# Mutating a nanobody against a Dabb family protein from Labrys

The target is a Dabb family protein from Labrys, or possibly one domain of it: MIRHCVFLQFRNDIAEETIDELLADFALMKNIVPGLSAVVAGRNDSREGLDRGFRHGFIMDFDNEAAREAYLSHPARAALAERLLPCLDSGLDGVMVADFTL

The starting binder is a nanobody, numbered sequentially along its chain: QVQLVESGGGLVQPGGRLRLSCAASGFTSDSYLTQWYRQSPGTERELVAAINPGLGYIDYGDSVKGRFTISRDNAKTTVYLEMNSLKPEDTATYYCSAIYAYDEYWGRGTQVTVSS

Structure prediction before any mutation:
């Protein structure tokens, strides 16, 4: 199983409703991509003061590498990424990704 | 409170057509995946079609490809299933479902019967 962790820094002028819609659409990918078995998305609720401005994110669990590749190459994910990128603070500097094999 | 109401089922001759409607209410967003499923006696429930326009996503079950078309109206409150070239094998209860984030909603179903 692969756990794909994505942390996001949105621009300050992006409405929370817009962020919620984007995260809901990332959650929908569970119903579109075979082998994407779980998605958790929401606000970074850490109280440690170490979020570095990354106040939102999502975590995806893939059954295997083939499922992760299917997600990364999916046209629906590409469309969603195109909607996401303009909302991020400083483009791709507003994205942090960590993948873990479990 | 989210509600889904299917309509448009009925009796039709082989080769005929029907249009099913799934009216959604209680959603505050356009970000949902709407699906049509069907189940006939003696079979498992099968995916017929799915749509999310915001993701550019449309999918069809293999048995209906080229005959059925899923769409959503401009008001984004109703999803349609246009069923053409209907066959006796299409006889089933058709269910609308919708997924928003982590929540899944179902309608009560509408009967489609294809018979002479």

Every structure and binding outcome described here is a computed prediction rather than a measurement.

## I to R at position 99

The first candidate changes the binder's I99, a CDR3 residue that rests against the target's L28 and N31. After this mutation, the binder is predicted to bind much more loosely, so the starting sequence remains the parent.

The model cannot place the variant with confidence, which leaves no new contacts to inspect. Arginine is long and charged, and it probably makes a poor partner for the leucine that isoleucine covers.

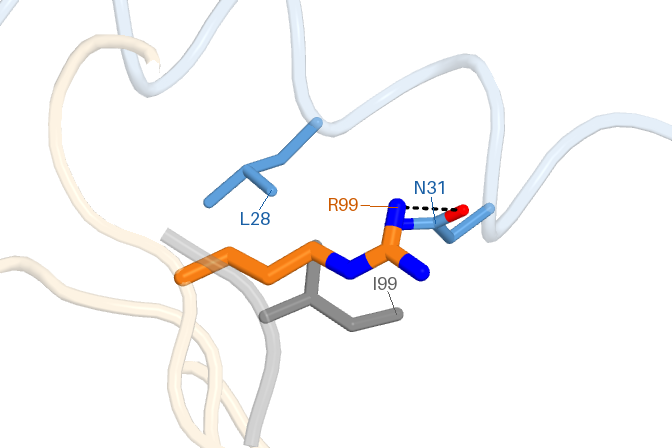
I to R at position 99 beside the target's L28 and N31, with the old side chain gray, the new one orange and target residues blue. The close-ups each come from a single predicted structure, whose polar contacts are dashed; some don't hold up in repeat predictions, and the text doesn't count them.

## L to Y at position 55

In CDR2, the binder's L55 lies against the target's D25 and L80. In the prediction, tyrosine here appears to compromise binding severely, and the parent sequence stays.

Again no reliable complex emerges. A rigid ring with a polar tip may not fit the space that leucine occupies between these helical residues.

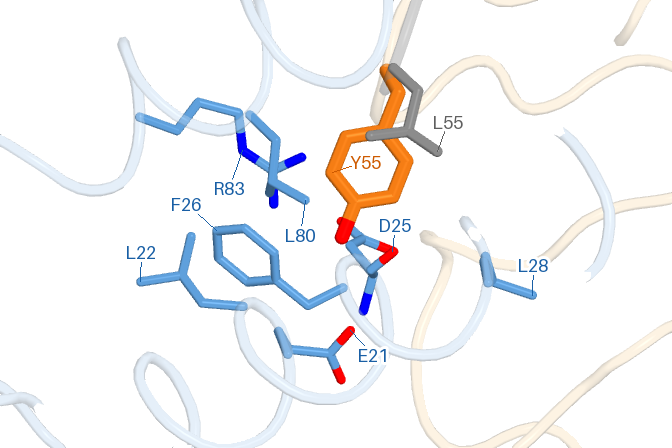
L to Y at position 55, overlaid on the parent's pose near the target's D25, L28, L80 and R83.

## N to D at position 52 and Y to R at position 102

The binder's N52, in CDR2, only grazes the target's D25 and L28. Its Y102, in CDR3, contacts A27 and V40 and hydrogen bonds to the backbone of A41. Carrying both mutations, the binder is predicted to be greatly impaired relative to the parent sequence, and neither is kept.

The binding arrangement becomes uncertain. Aspartate could repel the target's D25, and arginine removes a ring from a nonpolar patch, but the two effects cannot be separated.

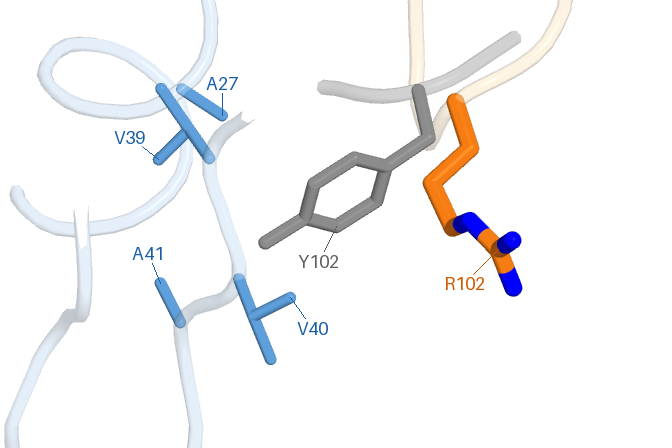
Y to R at position 102, overlaid on the parent's pose near the target's A27, V39, V40 and A41.

## N to I at position 52 and A to R at position 101

This candidate changes the lightly engaged N52 along with the binder's A101, a CDR3 residue touching the target's A24. Given these mutations, the model expects improved binding, and the pair enters the parent sequence.

I52 packs against the target's L28 and I32, while R101 brushes E17, D20, E21 and A24. Some contacts go, including the hydrogen bond from the binder's S29 to the target's E21. Nonpolar packing and a positive charge near acidic residues are both plausible benefits, though neither mutation can take the credit alone.

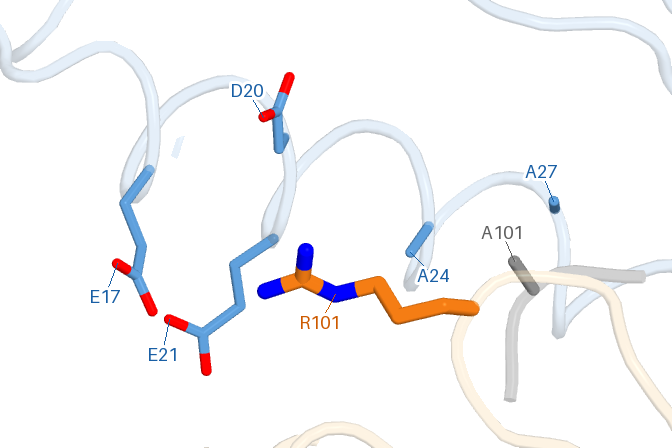
A to R at position 101 with the target's E17, D20, E21, A24 and A27.

## R to H at position 101

The binder's R101 has only glancing contact with the target's A24 and nearby acidic residues. As far as predicted binding goes, histidine is about neutral, so arginine stays.

H101 just reaches the target's A24. Elsewhere, the binder's G54 regains a backbone hydrogen bond to the target's R83, and the binder's D30 no longer sits close to the like-charged E21. Either arginine contributes little in this parent, or these adjustments offset its loss.

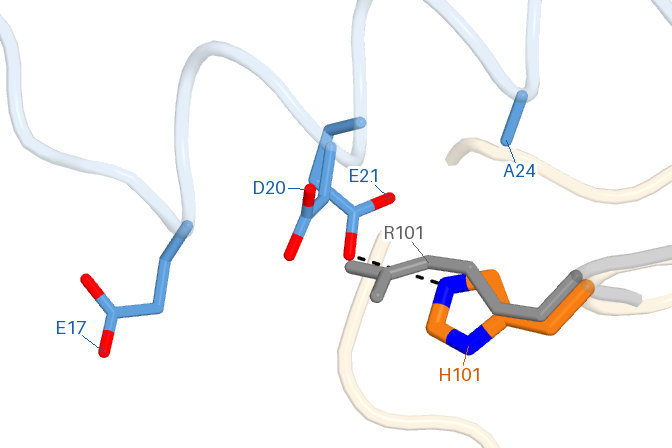
R to H at position 101 with the target's E17, D20, E21 and A24.

## T to M at position 34

The binder's T34, in CDR1, makes no consistent contact with the target. The methionine variant is predicted to associate more readily than the parent sequence, and it becomes the new parent.

M34 also stays clear of the target. The binder's S29 now touches the target's E21, S31 bonds to the backbone of E21 in place of its earlier contacts there, and D30 moves off that like charge. The G54 backbone bond to the target's R83 returns. Similar shifts accompany the neutral H101 candidate, so contacts alone do not explain the gain. Methionine may help by supporting the loops from within.

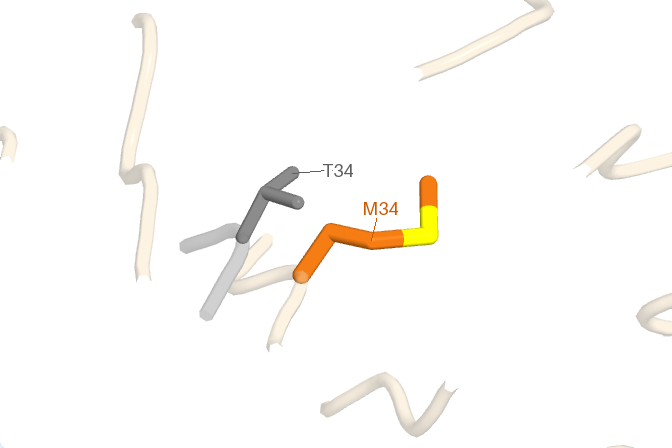
T to M at position 34, with no target residue near enough to draw.

## Y to L at position 102

The binder's Y102 now rests on the target's A27 and A41. After the change to leucine, the binder is predicted to bind more loosely, and tyrosine is retained.

L102 makes no lasting contact, and the binder's I99 loses its packing on the target's L28. Being hydrophobic is evidently not enough here. Leucine probably lacks the reach and flat face needed to cover these small residues.

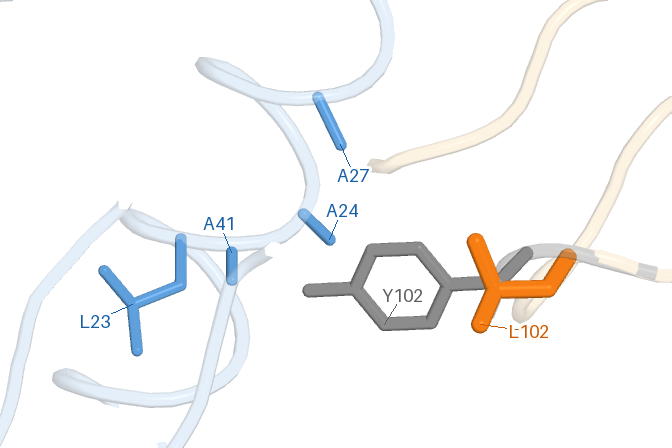
Y to L at position 102 with the target's L23, A24, A27 and A41.

## G to S at position 54

The binder's G54, in CDR2, hydrogen bonds through its backbone to the target's R83. In the model, serine appears to boost binding, and the mutation joins the parent sequence.

S54 keeps that bond and adds one to the target's D25. The binder's Y102 also gains a hydrogen bond to the backbone of the target's A24. A small hydroxyl is a natural partner for a carboxylate, so serine likely adds an interaction without crowding the loop.

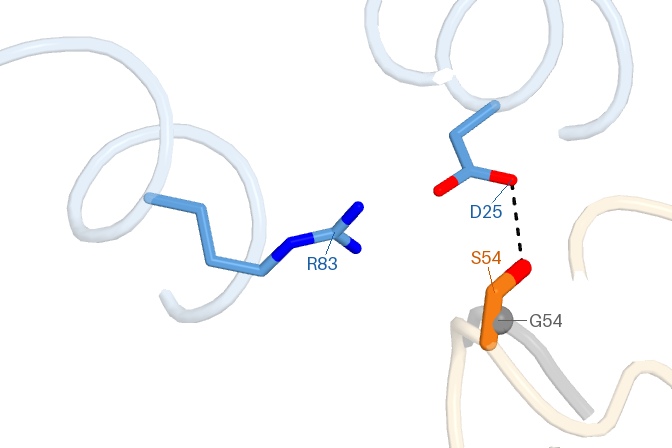
G to S at position 54 with the target's D25 and R83.

## L to I at position 55

In this parent, the binder's L55 leans on the target's D25. Carrying isoleucine, the binder is essentially unchanged in predicted binding, and leucine stays.

I55 contacts the target's A76 and L80 instead, while the binder's L33 and I52 pick up L28 and I32, respectively. The site seems to accept either aliphatic shape, and the added contacts bring no clear advantage.

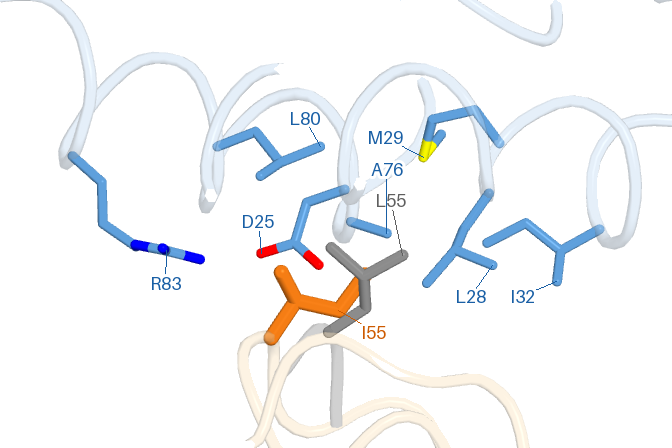
L to I at position 55 among target residues including D25, A76 and L80.

## Y to L at position 102, with S54 present

The binder's Y102 now covers the target's A24, A27 and A41 and bonds to the A24 backbone. Given leucine in this setting, the model expects diminished binding, so the parent sequence stands.

L102 only skims the target's A27. The parent's salt bridge between the binder's R101 and the target's E17 also disappears, suggesting that tyrosine helps position the rest of CDR3.

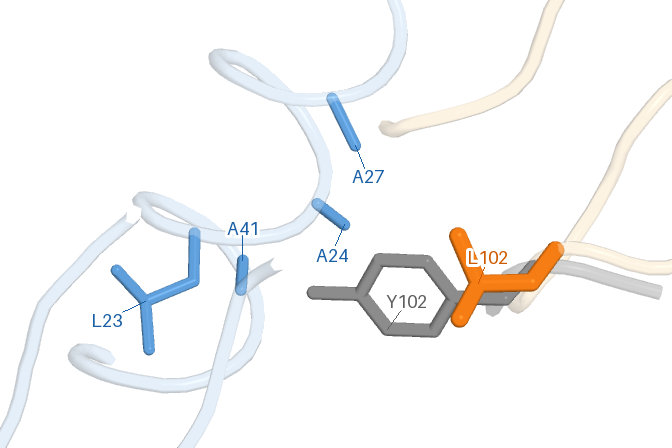
Y to L at position 102 in the S54 background, with the target's L23, A24, A27 and A41.

## L to V at position 33 and Y to H at position 102

This candidate changes the binder's L33, a CDR1 residue touching the target's N31, together with Y102 on its alanine patch. As far as predicted binding goes, the pair is highly detrimental and is dropped.

V33 still touches the target's N31, but H102 holds no stable contact, and the binder's I99 comes off the target's L28. The smaller, more polar ring is a reasonable suspect, although valine may share the blame.

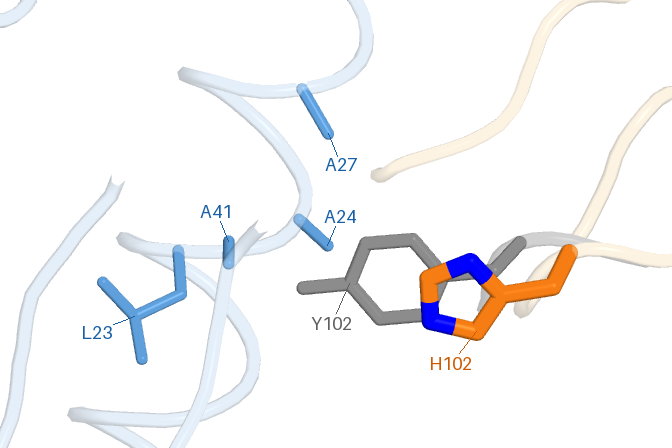
Y to H at position 102 with the target's L23, A24, A27 and A41.

## L to D at position 55

The binder's L55, packed against the target's D25, now becomes aspartate. This variant is predicted to associate far less readily than the parent sequence, which is kept.

D55 touches the target's A79 instead. Despite some new packing elsewhere, the binder loses the S54 backbone bond to R83, the R101 salt bridge to E17 and the S29 contact with E21. A negative charge beside the target's D25, in otherwise largely nonpolar surroundings, probably displaces the loop.

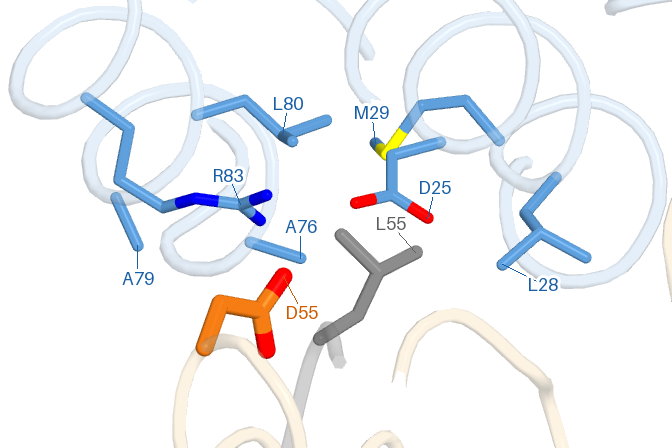
L to D at position 55 among target residues including D25, A79, L80 and R83.

## Y to F at position 102

Phenylalanine removes only the hydroxyl from the binder's Y102, which packs on the target's alanines and bonds to the A24 backbone. After this mutation, the binder is expected to bind more loosely, and tyrosine stays.

F102 still covers the target's A24, A27 and A41, but the hydrogen bond is gone, as is the binder's R101 salt bridge to E17. The ring seems sufficient for packing, while the hydroxyl likely helps anchor the loop.

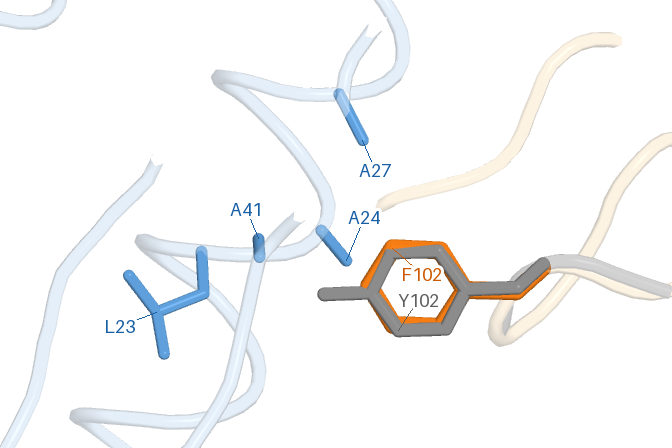
Y to F at position 102 with the target's L23, A24, A27 and A41.

## L to N at position 33 and L to Y at position 55

The binder's L33 contacts the target's N31, and its L55 contacts D25. In the prediction, replacing both appears to compromise binding severely, so neither mutation is carried forward.

The model finds no trustworthy placement. Y55 alone is very damaging in the starting sequence and could account for this result, leaving the effect of N33 unknown.

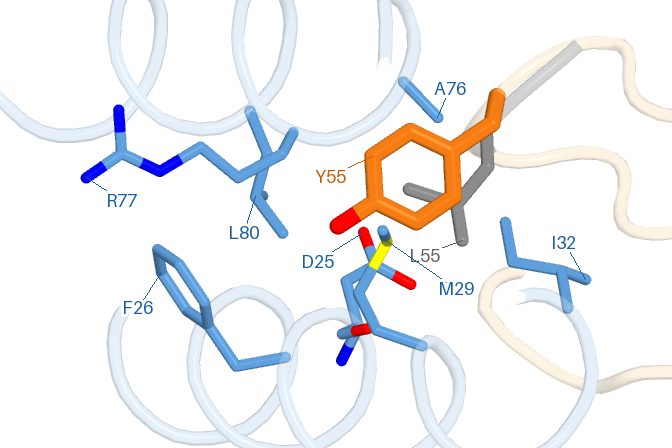
L to Y at position 55, overlaid on the parent's pose near target residues including D25, M29, A76 and L80.

## I to L at position 52

The binder's I52 sits against the target's L28. Carrying leucine, the binder is predicted to be impaired relative to the parent sequence, so isoleucine remains.

L52 touches both L28 and I32 of the target, and the binder's L55, Y57 and I99 also gain contacts, none of which explains the decline. Isoleucine branches closer to the backbone and may better support the shape of CDR2.

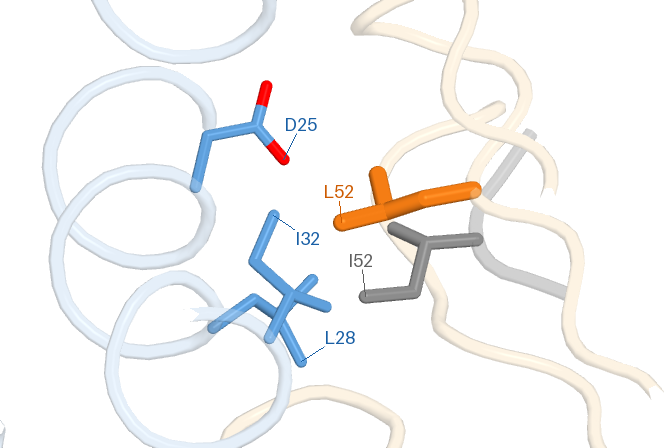
I to L at position 52 with the target's D25, L28 and I32.

## I to L at position 99

The binder's I99 also packs against the target's L28. Given leucine here, the model expects roughly unaltered binding, and the parent sequence is kept.

L99 maintains that contact. The binder's I52 and L55 gain the target's I32, while Y102 loses its hydrogen bond and its packing on A24 and A41. These changes may offset each other.

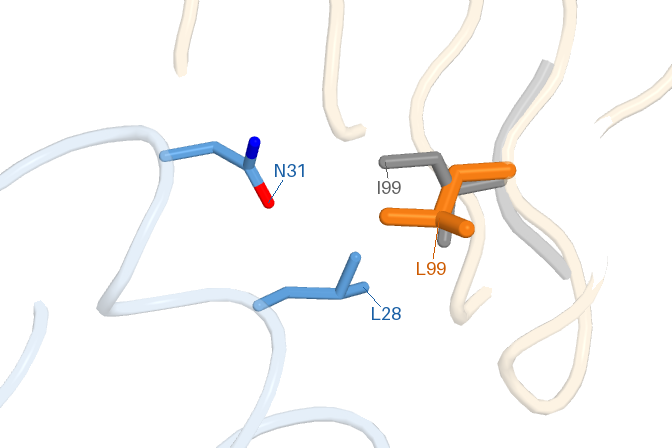
I to L at position 99 with the target's L28 and N31.

## The resulting design

The best design carries T to M at position 34, N to I at position 52, G to S at position 54 and A to R at position 101. It is predicted to bind far better than the starting nanobody, with a confidently modelled interface.

Its sequence is: QVQLVESGGGLVQPGGRLRLSCAASGFTSDSYLMQWYRQSPGTERELVAAIIPSLGYIDYGDSVKGRFTISRDNAKTTVYLEMNSLKPEDTATYYCSAIYRYDEYWGRGTQVTVSS

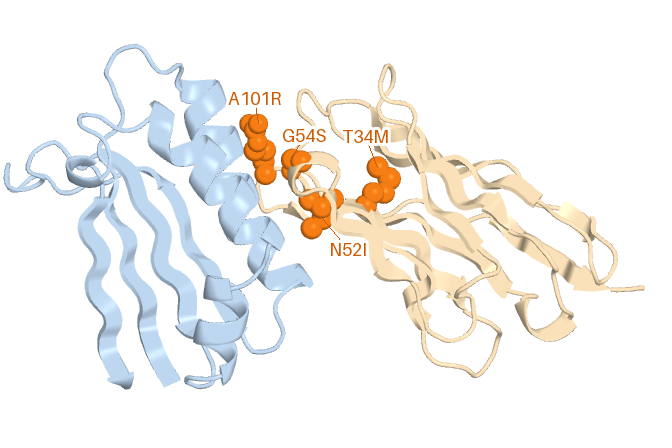
The whole final complex, with the target pale blue, the binder pale orange and side chains that differ from the start as orange spheres.

## What this target wants from a binder

The predictions favor nonpolar cover for the target's L28 and I32. The binder supplies isoleucine at 52, isoleucine or leucine at 99, and Y57 against I32, with L33 nearby on N31. Position 55 suits leucine or isoleucine. Position 102 prefers tyrosine, whose ring covers the target's A24, A27 and A41 and whose hydroxyl appears to bond to the backbone.

Polar contacts border this packing. The binder's S31 and S54 hydrogen bond to the target's D25, and the S54 backbone engages R83. R101 pairs with the target's E17, though histidine does about as well in an earlier parent. Away from the interface, methionine is favored over threonine at binder position 34.

The predictions argue against arginine at 99, tyrosine or aspartate at 55, leucine at 52, and leucine or phenylalanine at 102. Arginine and histidine at 102 are also suspect, although each appears only alongside another mutation.